# Shaping a minibinder for a short-chain dehydrogenase

Our target is a short-chain dehydrogenase.

Target sequence: MGRLAGKNILVTGGSSGIGLATAQEFDREGARVAICGLNEETLKAANETLGAGSLAVRTDVSNLPDLDTMFATIKQEFGHLDGVFVNAGHSEFMLFEDVTEQSFDKVVAVDFKGVYFTIQKALPLLRQGSSVIITSSVGARKGWPTTSTVSACKAAVSHLARILSAELLDRGIRVNTLSPGPTDTAMFSRFAGEEQGEAVKDILRTNNPSKRLAEPVEIAKLAVYLASDDSAYVVGADFLIDGGVTAISGVGA

Starting minibinder: SKLEVLQRVSTPKQFIKVVAEILKKGLSLTQASIDYIVTVVTFFGPVEINDDDDEELEYDEADLETD

This is the structural model for those sequences.
Amino acid sequence: MGRLAGKNILVTGGSSGIGLATAQEFDREGARVAICGLNEETLKAANETLGAGSLAVRTDVSNLPDLDTMFATIKQEFGHLDGVFVNAGHSEFMLFEDVTEQSFDKVVAVDFKGVYFTIQKALPLLRQGSSVIITSSVGARKGWPTTSTVSACKAAVSHLARILSAELLDRGIRVNTLSPGPTDTAMFSRFAGEEQGEAVKDILRTNNPSKRLAEPVEIAKLAVYLASDDSAYVVGADFLIDGGVTAISGVGA
Amino acid sequence: SKLEVLQRVSTPKQFIKVVAEILKKGLSLTQASIDYIVTVVTFFGPVEINDDDDEELEYDEADLETD
């Protein structure tokens, strides 16, 4: 049997990239999977790669009525959740002095408020043994220019995982974060075209310790571990999975 | 400069497009620009792709031709 046999798991931001790869790995490991995202076409395509009984629901996680509708659908179709991978996010990058209220509000609405209320509204469906996994970032630990809104939100949700673990462990609910590094997703070819997307990735390959990007499935397999009963003693932890970008020197870079 | 243009784009889509244009034109990148590119793209892994929310980029192409 797969590591997630009999589990029902929601993946937000599940129609592309790390989210889709994780939904697919959850399905491969025996989970019944629900995904959400903003684009109907990509959601439909993603859902077709998942097993029978999967759900795809268009959801703007910054919109609380949308979250209510999504969880009502999940309750109706699944009855309960054994896991939530809180992965939907929004990134805008600008120097601190240039941050506008509009940009600030958009990032906070998705990366903090959206995360917060996704978990809160999931809570009635969670039960003993349920696992919540929040996508954080290397930026939660290390300051880089232009990331003040995004990285502050990632630090906030990383700490939120510890707080929620303290409050929810009595119910058998665990909350952890994972912090990916550079990952080879479709965005490079989609935004730059095949040739130039490869050229952009080559910059990353030559300028990080591992000399490559992660495949999305490599991040997904950590999420599988965190969703599974094998991680039962992992509570309020933050898992860095970045190929050494944060922790080690780029010797030979 | 290339770095100044890159620091004025705010979304993953816009950022990747500007980097791609620099590379397509065969323009060189300073180590400072490379370091910035690596930093910003490190955040793209967790970001959900959304194609339909950006206006066209506006920058002076001459700013890409310097340092």

Every structure and binding outcome here is a computer prediction, not a measurement.

## 1. I49→W

We begin in the binder's tail with I49→W, which is predicted to be neutral. Isoleucine rests against the target's M187 and R190, and tryptophan also reaches S16, A186 and F191. So covering more surface need not help. The starting design remains the template, our best design so far, on which each step builds.

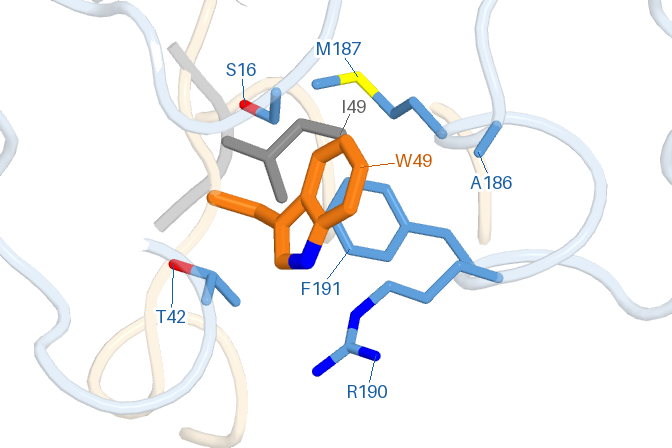
I49→W near target S16, M187, R190 and F191, with the old side chain gray, the new one orange and target residues blue. In every panel, a dashed line is a polar contact in that particular model; a bond that most other predictions lack is treated as absent in the text.

## 2. S10→N

With S10→N, in the loop before helix 2, predicted binding stays about the same. Either residue touches target M94 and forms a backbone-to-backbone hydrogen bond with target F93. That bond uses no side-chain atoms, which may be why the change is tolerated. We keep serine.

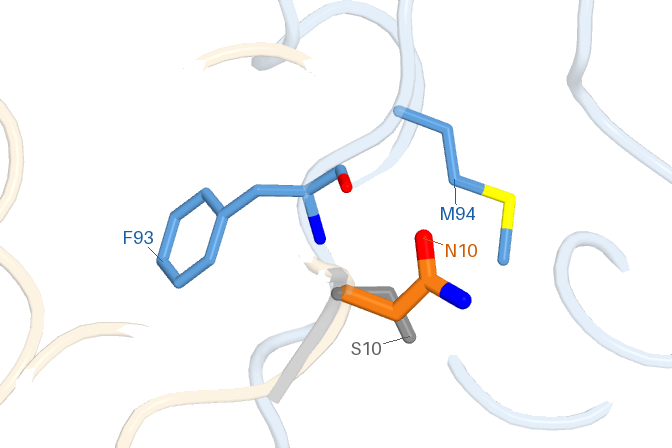
S10→N beside target F93 and M94.

## 3. P46→T

Next comes P46→T, in the loop after helix 3, and the modelled interaction hardly shifts. Proline only grazes the target's I18, N87, G89 and T135, while threonine settles against T135, S137 and P180. Perhaps the closer fit is offset by losing proline's rigidity. Proline stays.

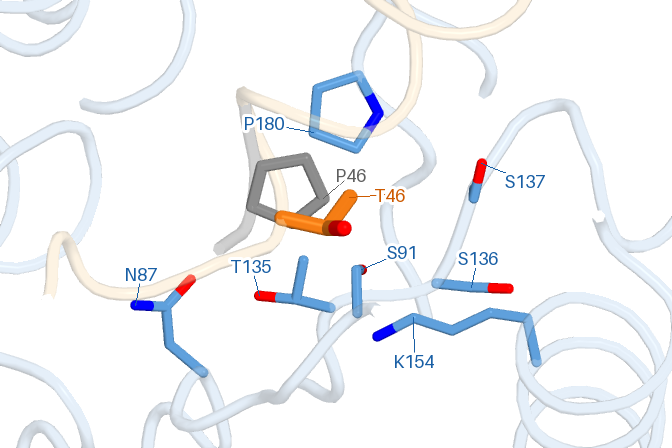
P46→T among target N87, T135, S137 and P180.

## 4. I49→D and N50→D

This step pairs I49→D with N50→D, and the variant is predicted to bind about as well as the template. Binder position 49 gives up target M187 and R190 and merely brushes H90. The binder's new D50 forms a salt bridge with target R190, but its D51 loses one, so the bridge has simply changed hands. We carry neither change forward.

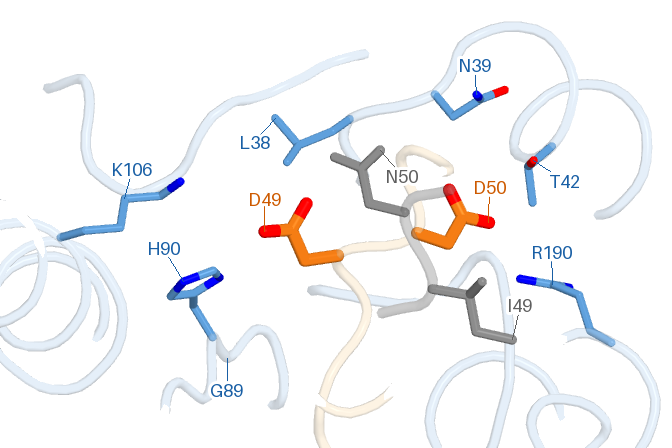
I49→D and N50→D near target H90 and R190, with the old binder overlaid on the new pose.

## 5. A20→Q and E48→Q

Together, A20→Q and E48→Q are predicted to weaken binding. In the template, A20 on helix 2 touches target Q196, while E48 in the tail meets target G13 and hydrogen-bonds to the backbone of target L38. The variant cannot be placed reliably on the target, so we cannot say what becomes of those contacts, or which change is responsible. The template stands.

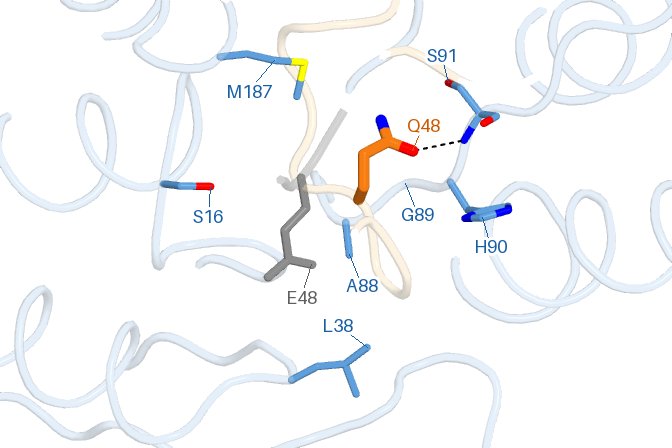
E48→Q with target S16, L38, H90 and M187.

## 6. I49→E

Back at position 49, I49→E makes no real difference to predicted binding. Glutamate trades isoleucine's nonpolar contacts for a salt bridge with target R190 and a contact with target N39, while binder V47 picks up target F191. A charge pair may be roughly compensating for lost packing. We retain isoleucine.

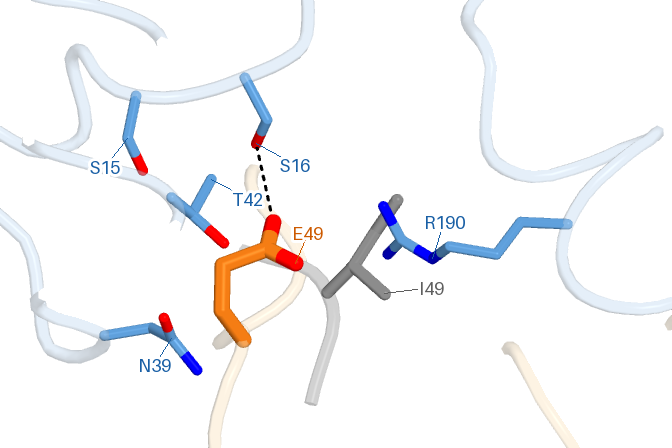
I49→E near target N39 and R190, with the old binder overlaid on the new pose.

## 7. T39→F

Now we move to helix 3 for T39→F, and the modelled interaction gets much stronger. Threonine touches target W144 and hydrogen-bonds to it. Phenylalanine gives up that bond, but fits among the target's V138, G139, K142, W144 and T147. Elsewhere, binder P12, K17 and Y36 gain contacts with target M187, F191 and W144 respectively, while binder F43 loses target G139.

The likely explanation is that the ring fills a space threonine leaves open, burying enough nonpolar surface to outweigh the hydrogen bond. This variant becomes the template.

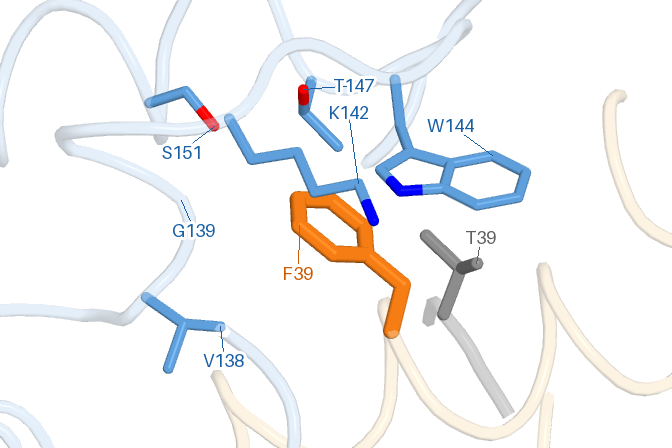
T39→F among target V138, G139, K142, W144 and T147.

## 8. Y36→H

One helical turn away, Y36→H is predicted to strengthen binding. Tyrosine lies against target W144 and T146 and hydrogen-bonds to T146. Histidine still touches T146, but bonds to W144 instead. Its smaller polar ring may suit this spot beside binder F39, giving W144 a hydrogen-bond partner again.

Other contacts shift too, including a new bond from binder E48 to the backbone of target S15, so the benefit may not be wholly local. H36 joins the template.

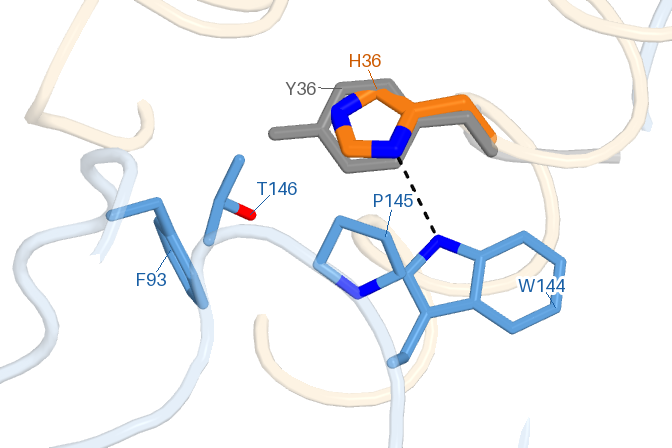
Y36→H beside target W144, P145 and T146.

## 9. V40→L

Still on helix 3, V40→L leaves the modelled interaction about as strong as before. Valine and leucine both lean on target F93, so the extra carbon finds no new partner. Contacts elsewhere come and go with no apparent net gain, and we keep valine.

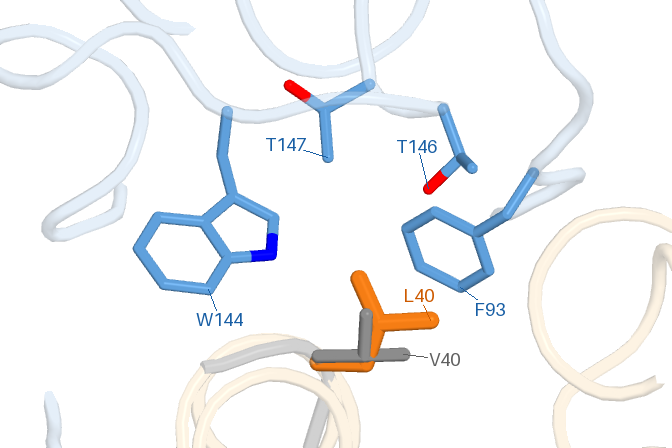
V40→L near target F93, W144 and T147.

## 10. H36→W and P46→R

When we combine H36→W with P46→R, the design is predicted to bind far worse. Tryptophan touches target W144 and T146, but swaps the hydrogen bond to W144 for one to the backbone of target P145. Arginine keeps proline's contact with target T135, loses I18, and brings its positive charge close to target K154. Binder E48 also lets go of target G13 and S15.

Charge repulsion is a plausible cause, but we cannot separate it from the effect of the bulkier ring at position 36. Both changes are dropped.

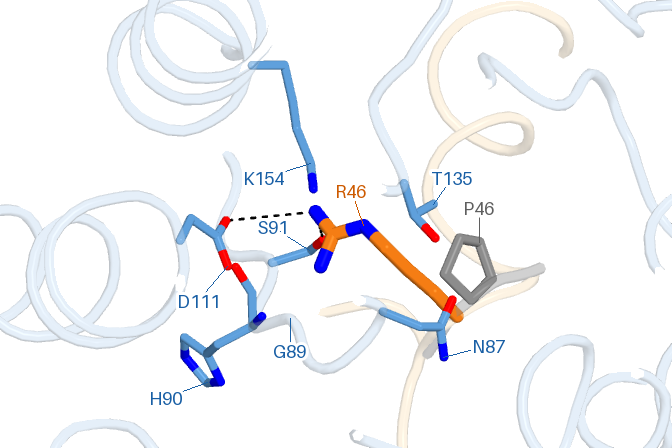
P46→R among target N87, D111, T135 and K154.

## 11. K24→R and I49→K

The pair K24→R and I49→K is predicted to be deleterious. On helix 2, lysine rests against target Q196, which arginine scarcely reaches. In the current template, I49 touches target A186, M187, R190 and F191, and its backbone bonds to target S16. Lysine retains only R190.

Aspartate also shed packing here in step 4, on an earlier template, without a predicted penalty. So the positive charge beside R190 may matter, though the change at position 24 could also be responsible. We keep neither.

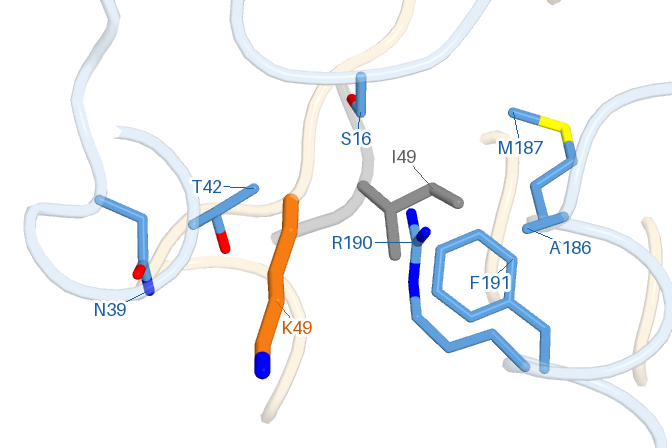
I49→K near target S16, M187, R190 and F191.

## 12. T11→L

In the loop before helix 2, T11→L is predicted to weaken binding sharply. Threonine only skims target S91, and leucine finds no consistent partner, so the direct contacts don't explain the drop. Binder P12, V38 and I49 do lose touch with target M187, N207 and F191 respectively. Threonine just ahead of a helix often stabilizes its first turn, so one possibility is that T11 helps hold the binder in shape. It stays in the template.

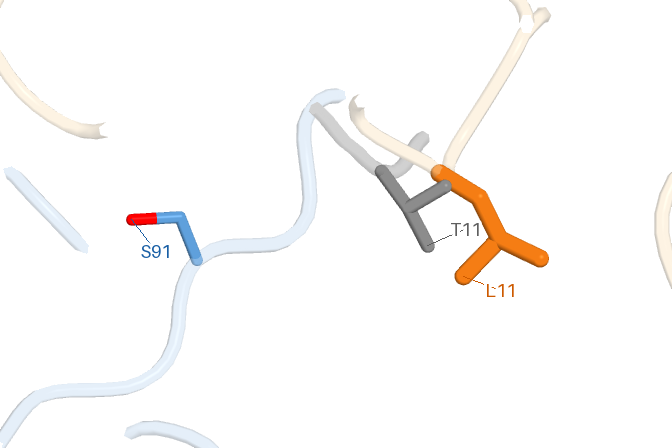
T11→L beside target S91.

## 13. V9→A and V41→A

Here two valines shrink, V9→A and V41→A, and the variant is predicted to bind better. Loop position 9 makes only glancing contact with target F93 either way. On helix 3, V41 touches target P182, F188 and L204, whereas alanine keeps just L204.

But look at the neighbours. Binder F44 now reaches target F188, and binder P46 gains target P180 and a backbone hydrogen bond to target N87, although binder V38 loses target L204. A smaller residue at position 41 may let this stretch settle more snugly, but neither change is tested alone. Both enter the template.

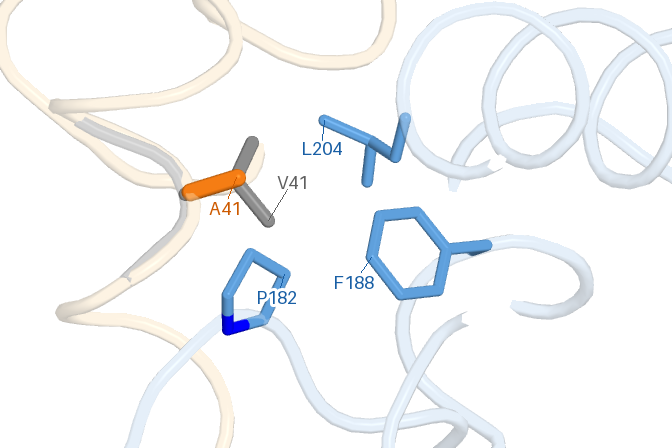
V41→A facing target P182, F188 and L204.

## 14. V38→L

The change V38→L, on helix 3, is predicted to be neutral. Valine contacts target N207, while leucine contacts L204 and N208 instead. That looks like an even trade along the same part of the target, and valine remains.

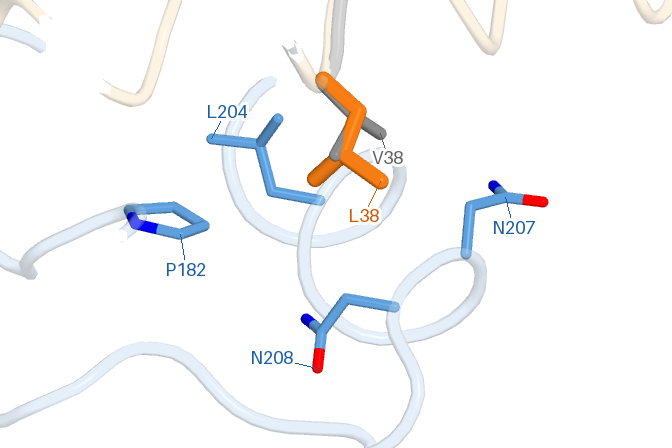
V38→L near target L204, N207 and N208.

## 15. F43→W

At the end of helix 3, F43→W leaves predicted binding essentially unchanged. Both rings touch the target's F93, S137 and V150, and tryptophan exchanges T147 for S151 and K154. The site seems to accept the larger ring without rewarding it, so we keep phenylalanine.

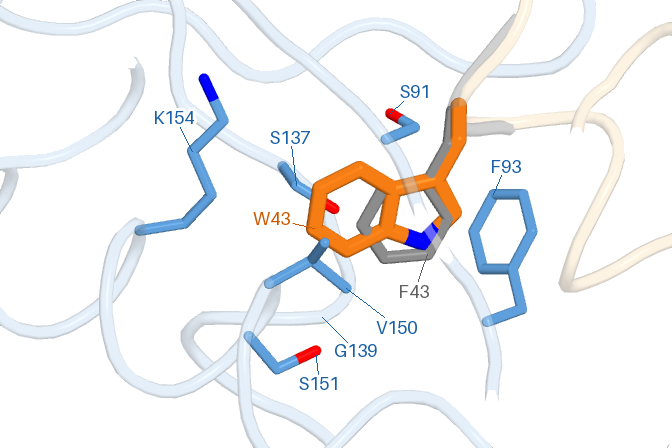
F43→W among target F93, S137, V150, S151 and K154.

## What this target wants

The best design overall is the template from step 13. It carries V9→A, Y36→H, T39→F and V41→A, and is predicted to bind far better than the start, with a confidently modelled interface.

Final sequence: SKLEVLQRASTPKQFIKVVAEILKKGLSLTQASIDHIVFVATFFGPVEINDDDDEELEYDEADLETD

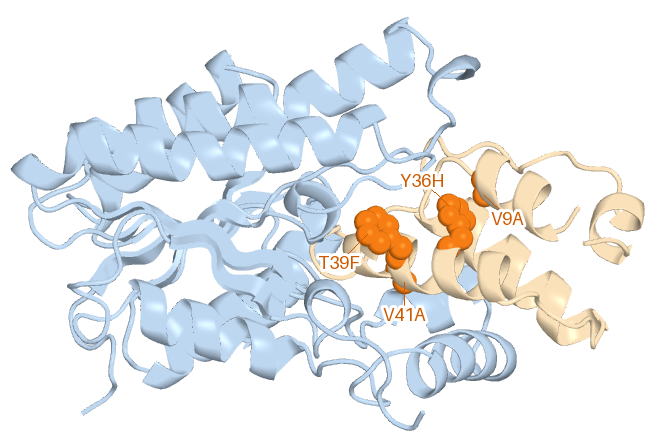
The final complex, with the target pale blue, the binder pale orange and side chains that differ from the start as orange spheres.

So what should we take away? Above all, the predictions favor an aromatic ring at binder position 39, against target V138, K142 and W144, with histidine at 36 hydrogen-bonding to W144. They favor alanines at 9 and 41, at least as a pair. Binder V40, F43 and F44 gather around target F93, while I16, V19 and L23 on helix 2 cover the target's nonpolar surface around F188, F191, V200 and I203. These look like places for hydrophobic side chains, though most were never varied.

In the tail, the modelled interface uses binder E48 to hydrogen-bond with target S15, and an acidic residue to pair with target R190. Binder position 49 accepts either a hydrophobic or an acidic side chain.

Extra bulk at binder positions 38, 40, 43 or 49 brings no predicted gain, and leucine in place of T11 is strongly disfavored. More tentatively, since the evidence comes from paired changes, the predictions favor keeping the binder's A20, K24 and E48, avoiding tryptophan at 36, and keeping positive charge away from the target's K154 and R190.